A lone arginine stood out among the leucines of a largely helical surface on the target, a DNA primase/polymerase bifunctional N-terminal domain-containing protein. A nanobody directed at this surface was mutated in steps, each compared with the parent sequence, the best design up to that point. Structures and effects on binding alike were a prediction model's estimates, presumably sensible but never measured. Numbering ran sequentially along each chain, without an antibody scheme.

Target sequence: MNTESHRRAAPNSFSPSWVPATGIGIRKAGVLFDALRVDGDTGRDLADLLVTLTGGDPGPILTQSNGRRPVYFLIPVGSAAYRIWPPGFTRLASGPRRSTYIPIPALDGSWPLAWRSRPTSEDRFVHALLLHRAAGLYQASCEISSETTAHASAAGSISGKCPTPSSNVNPTSSPA

Starting nanobody: EVQLVESGGGLVQAGGSLRLSCVASGITISRPFMAWYRQPPGNERDWVATIVEDIQIYADSVKGRFTVSRDNAKNTLYLQMNSLEPEDTATYYCWDIMTKIWGQGTLVTVSS

Co-folded model of the target and the binder:
């Protein structure tokens, strides 16, 4: 008689209120989170680095597979302010005169968006200072690899996914 | 060639403290991205703590009990372990995240 037949697992764990049930929802920055956007392979390498630095749970990170292939790092509201971010980082935050919006896919993803790192709670986000430090060290590592490749020339393979700062149209290519 | 050598492990009673050291050799510059992992007997390696410059990040199971720090002049990474529990029994490894080099490990045994 006392069979608690209602003990089957419910599919309700760790589905934050701001994640849509299906498709892609648009969320205003400055309400529950802000974001840092980093395009292409740089964004993906930074996401991989953050996963490593945090032992597997860096907070919510999503990718977009089309266009500029941006990566979105969801961060606490206001946490990217008061810092100088490297070129290629776009802060997604809202101000008094402008609203900025962040696309959020369902937990299983919704093309072209996918979770590189799913949210694990309602209010835990990517550590913005850690991301800032990782970005600086990533850029320094890329510069070292580019110099080494220039000497090895035949190798062709460097840290691989870094932008090639010496080959871009950067006007500072001739500093002292 | 870079090598990492852990030391400071041993047998300690529950509630006790140990400080682990990880000395880097063959390195001419500081290592800004370092971590501690541990492998309990018969289990996979678990993340313990990471240090990035002035930022320290801990696994939930060790927060408030363990402290990671480093002395760049000595090329040494430290893990101060307080209020040790039997479940902290493991081989502890340091890891250079950027080069992916592991140390050999130092065994910590916490007896009840």

In the starting model, the nanobody's CDR2 lay against target Leu53, Leu129, Leu130 and Arg133. CDR1 met target Leu49, Leu53 and Leu137, while CDR3 touched target Thr52 and Leu53.

The first step combined Phe33→Ile in CDR1 with Trp95→Gln and Ile97→Phe in CDR3, and the variant was predicted to bind worse. Ile33 kept target Leu53 and Leu137 but lost Leu49, Gln95 gave up target Thr52, and Phe97 exchanged target Leu53 for Leu49. The nanobody shifted, bringing its Ile57 against target Thr54. Losing two aromatic rings may have cost more packing than the new one supplied.

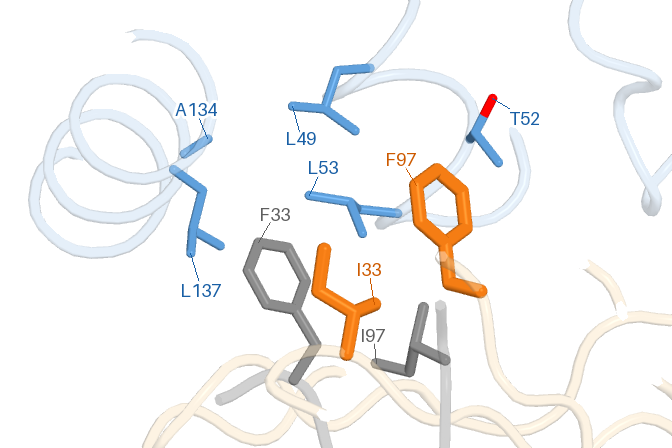
Phe33→Ile and Ile97→Phe, with old side chains in gray, new ones in orange, and target Leu49, Thr52, Leu53 and Leu137 in blue. Only one of the repeated predictions is pictured each time, with dashes for its possible hydrogen bonds; the discussion ignores those that don't recur across predictions.

Ile55→Met, in CDR2, was far inferior by the score. Isoleucine had rested against target Leu129, Leu130 and Arg133; methionine kept both leucines but touched His127 instead of the arginine. Its flexible, unbranched chain was perhaps costlier to hold in place.

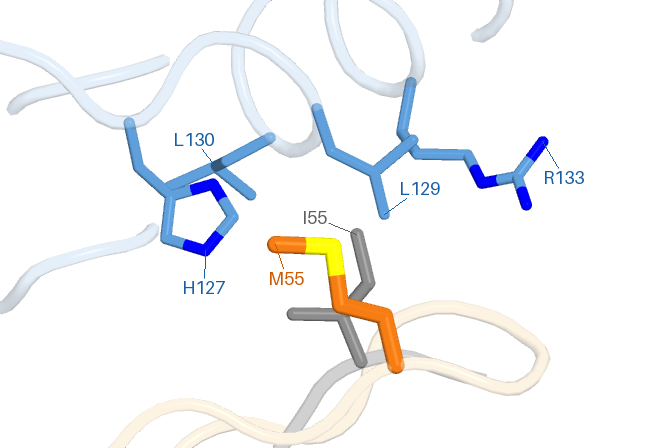
Ile55→Met among target His127, Leu129, Leu130 and Arg133.

Val52→Pro, also in CDR2, was expected to hurt severely. Valine had bridged target Leu53 and Leu130, whereas the variant could not be placed reliably on the target. Proline restricts the backbone and lacks an amide hydrogen, so it may have distorted the loop.

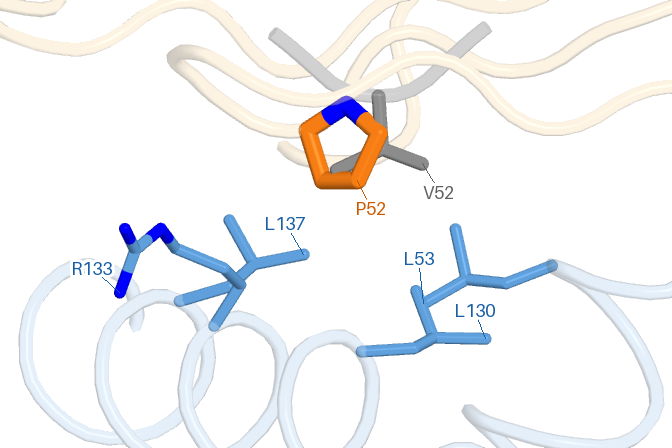
Val52→Pro near target Leu53, Leu130, Arg133 and Leu137.

Ile55→Leu was predicted to be tolerated, without a gain that would displace the parent sequence. Leucine traded target Arg133 for His127, and nanobody Phe33 lost target Leu49. Since leucine and methionine touched the same residues, contacts alone did not explain their different outcomes; a compact, branched shape may have mattered.

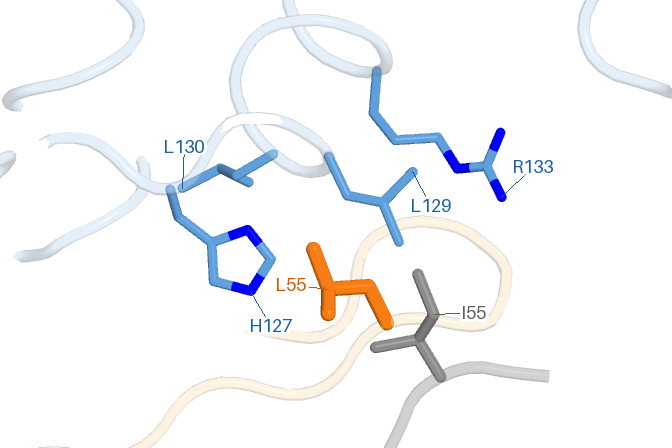
Ile55→Leu beside target His127, Leu129, Leu130 and Arg133.

With Ile55→Glu, the nanobody was predicted to bind far worse. No dependable arrangement of the complex emerged. Although target Arg133 offered a nearby positive charge, a carboxylate was probably ill suited to covering Leu129 and Leu130 as isoleucine had.

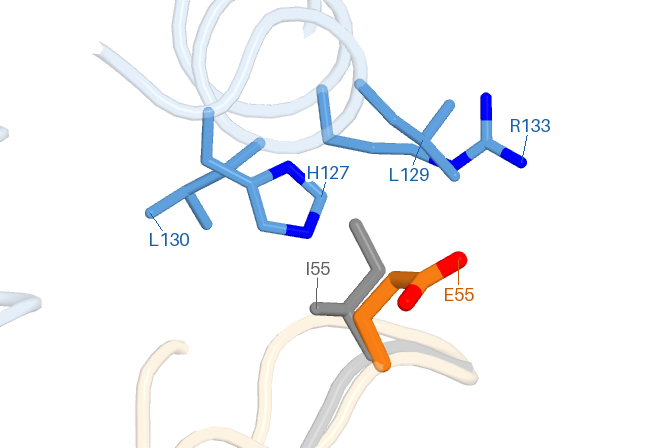
Ile55→Glu, overlaid on the parent pose, with target His127, Leu129, Leu130 and Arg133.

The CDR2 mutation Ile57→Asp was predicted to be very damaging. Isoleucine had leaned on target Leu130, and its replacement left the nanobody's position uncertain. Stripping water from a charged group to set it against leucine was a plausible penalty.

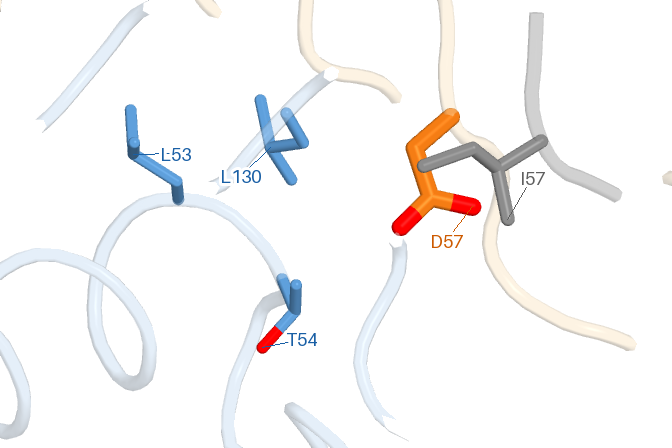
Ile57→Asp near target Leu53, Thr54 and Leu130.

Together, Pro32→Leu and Phe33→Leu in CDR1 and Asp54→Ile in CDR2 were inferior by the score. In the shifted complex, Leu32 lost proline's contact with target Leu137, Leu33 kept only Leu137 of three target leucines, and Ile54 forfeited a salt bridge to target Arg133. Any of these losses could have contributed.

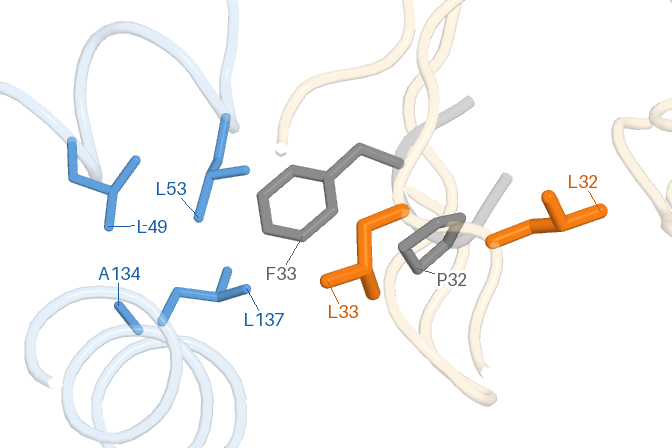
Pro32→Leu and Phe33→Leu with target Leu49, Leu53, Ala134 and Leu137.

Pro32→Ala was predicted to be advantageous, and the variant became the parent sequence. Alanine relinquished target Leu137, but the nanobody resettled so that Met98 of CDR3 reached that leucine. Meanwhile, nanobody Phe33 lost target Leu49, and nanobody Val52 lost target Leu53. The contacts offered no clear net gain, though a small, less constrained residue may have allowed a better overall fit.

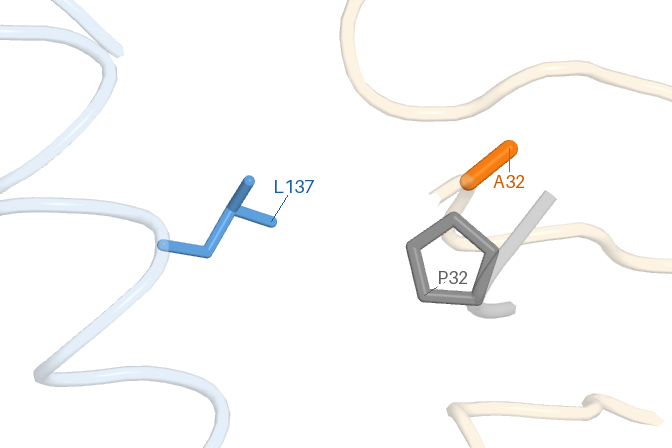
Pro32→Ala beside target Leu137.

On this background, Glu53→Ser and Asp54→Gln in CDR2, with Ile97→Gln, were expected to hurt greatly. In the parent, nanobody Glu53 formed a salt bridge with target Arg133, Asp54 only grazed that arginine, and Ile97 met target Leu53. The variant had no trustworthy placement, possibly because it removed both charge pairing and nonpolar packing.

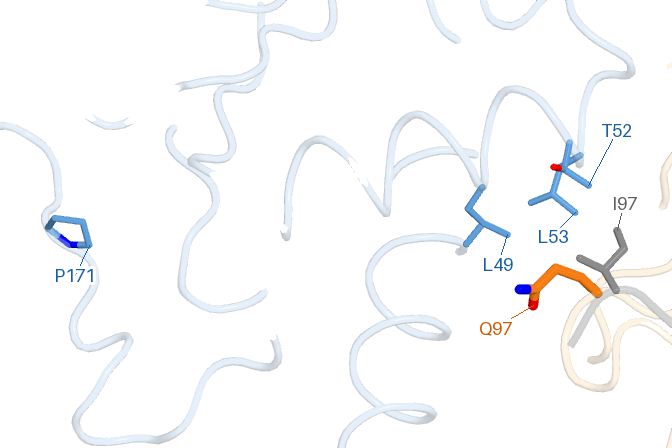
Ile97→Gln near target Leu49, Thr52, Leu53 and Pro171.

A step combining Thr50→Ser in CDR2, Ile57→Arg and Ile97→Leu was far inferior by the score. Nanobody Thr50 had touched target Leu53 and hydrogen-bonded to its backbone, while the two isoleucines had met target Leu130 and Leu53, respectively. The new contacts were uncertain. A charge at nanobody position 57 was again suspect, but its effect was not isolated.

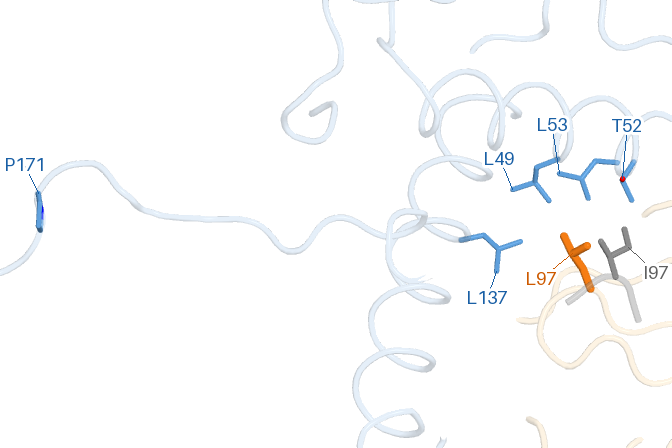
Ile97→Leu with target Leu49, Thr52, Leu53 and Leu137.

The Met98→Tyr variant was predicted to bind worse. The nanobody moved, and tyrosine lay against target Ser141 instead of Leu137. The rigid, bulkier ring apparently sacrificed a hydrophobic contact for a less useful one.

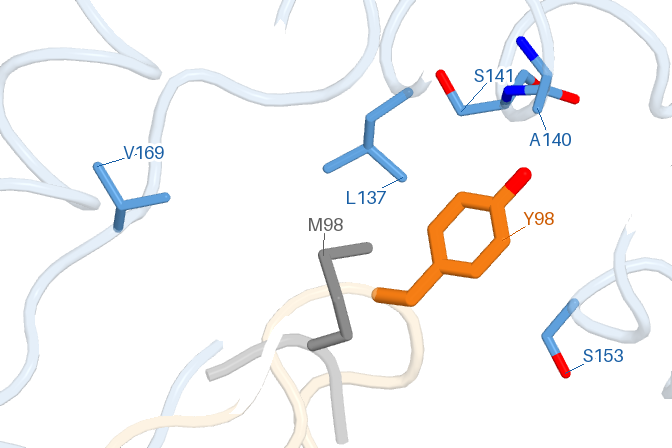
Met98→Tyr near target Leu137, Ala140 and Ser141.

Arg31→Asn in CDR1, Ile55→Val and Ile97→Val were jointly predicted to make little difference, and the parent sequence was retained. Val55 preserved isoleucine's partners, Val97 added target Thr52, and Asn31 brushed target Leu137, where arginine had made no lasting contact. A shift restored the contacts of nanobody Phe33 with target Leu49 and of nanobody Val52 with target Leu53, while nanobody Glu53 replaced Met98 against target Leu137. Gains and losses seemingly balanced.

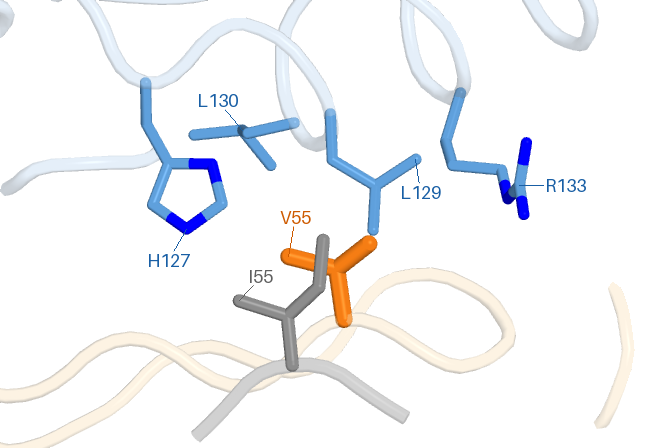
Ile55→Val among target His127, Leu129, Leu130 and Arg133.

Thr50→Trp, Ile55→Met and Trp95→Arg were together predicted to be highly damaging. The original residues had supplied the hydrogen bond to target Leu53 and packing against target Leu129, Leu130, Arg133 and Thr52; their replacements gave no convincing complex. Methionine had already fared poorly alone, and the added bulk and charge may have compounded this.

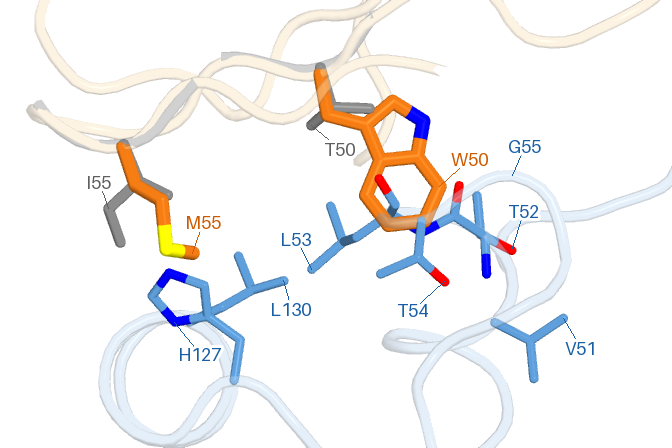
Thr50→Trp and Ile55→Met, overlaid on the parent pose, with target Thr52, Leu53, His127 and Leu130.

Ile55→Phe was expected to hurt substantially. The model could no longer seat the nanobody with confidence, suggesting that isoleucine's place beside target Leu129, Leu130 and Arg133 did not accommodate a ring. Hydrophobicity alone appeared insufficient.

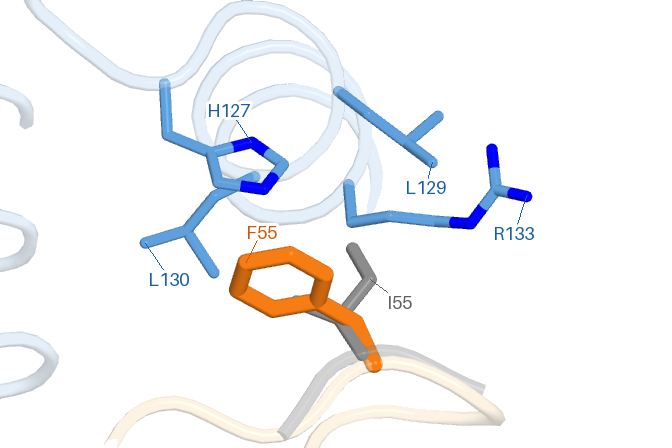
Ile55→Phe, overlaid on the parent pose, with target His127, Leu129, Leu130 and Arg133.

With Ile57→Leu, Met98→Leu and the adjacent Thr99→Asn, the nanobody was predicted to bind better, and all three mutations entered the parent sequence. As the complex adjusted, Leu57 kept target Leu130 and added Thr54, while Leu98 kept target Leu137 and added Leu49. Neither residue at nanobody position 99 touched the target consistently. Broader packing by the leucines was the likely explanation, although no mutation could be credited individually.

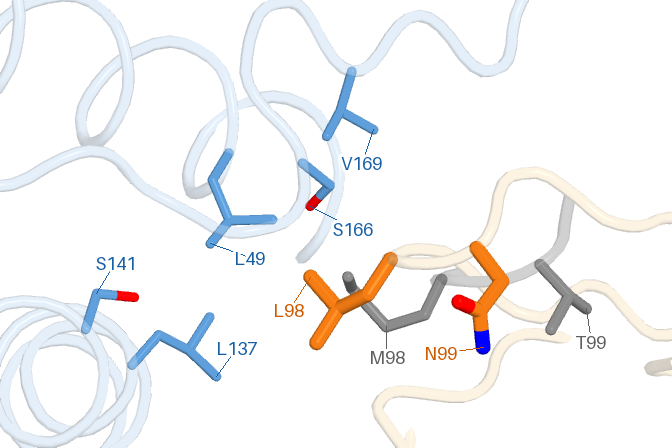
Met98→Leu and Thr99→Asn near target Leu49, Leu137 and Ser141.

The combination of Ile55→Val, Leu57→Tyr and Leu98→Phe was far inferior to this parent by the score. Ile55 had by then contacted target His127, Leu129 and Leu130, and each nanobody leucine had spanned two target residues, but the variant's contacts could not be assigned. Because valine had been tolerated in another combination, the aromatic rings were the likelier cause.

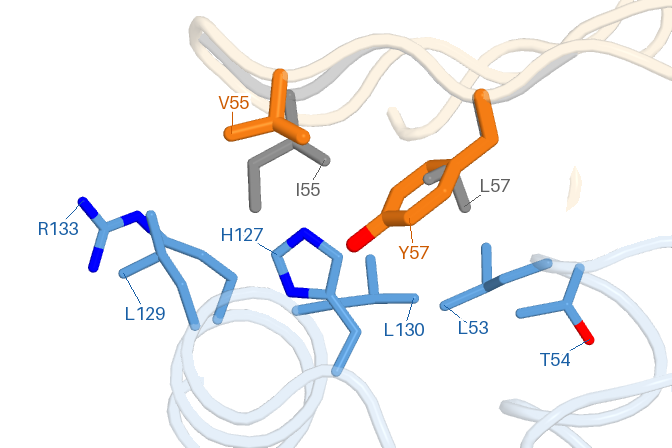
Ile55→Val and Leu57→Tyr, overlaid on the parent pose, with target Thr54, His127, Leu129 and Leu130.

The best design thus carried Pro32→Ala, Ile57→Leu, Met98→Leu and Thr99→Asn. It was predicted to bind far better than the starting nanobody, through a confidently modelled interface.

Final sequence: EVQLVESGGGLVQAGGSLRLSCVASGITISRAFMAWYRQPPGNERDWVATIVEDIQLYADSVKGRFTVSRDNAKNTLYLQMNSLEPEDTATYYCWDILNKIWGQGTLVTVSS

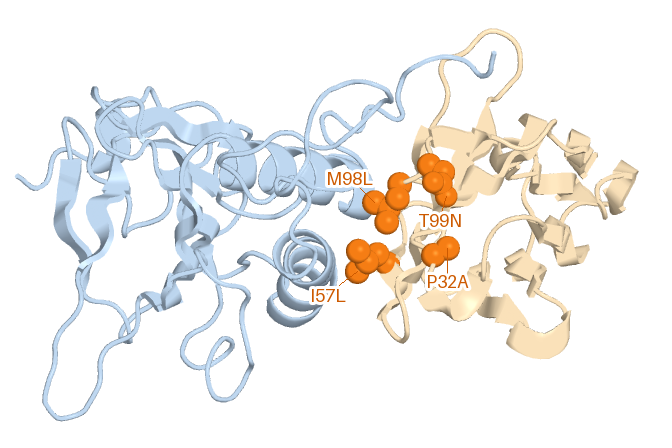
The final complex, with the target in pale blue, the nanobody in pale orange and the mutated side chains as orange spheres.

Overall, the predictions favored compact, branched aliphatic side chains against this target's leucines. In CDR2, these were Val52 against target Leu130 and Arg133, isoleucine or leucine at position 55 against target His127, Leu129 and Leu130, and Leu57 against target Thr54 and Leu130. In CDR3, Ile97 covered target Thr52 and Leu53, and Leu98 spanned target Leu49 and Leu137. Alanine was preferred to proline at nanobody position 32, despite making no steady contact.

The favored design also kept the hydrogen bond from nanobody Thr50 to the backbone of target Leu53, the salt bridge from nanobody Glu53 to target Arg133, and aromatic packing by its own Phe33, Trp47, Trp95 and Trp102, although none of these was tested alone. On the nanobody, the predictions argued against proline at 52, methionine, glutamate or phenylalanine at 55, aspartate at 57 and tyrosine at 98. Arginine or tyrosine at 57 and phenylalanine at 98 were also disfavored, but less certainly, having appeared only in combinations.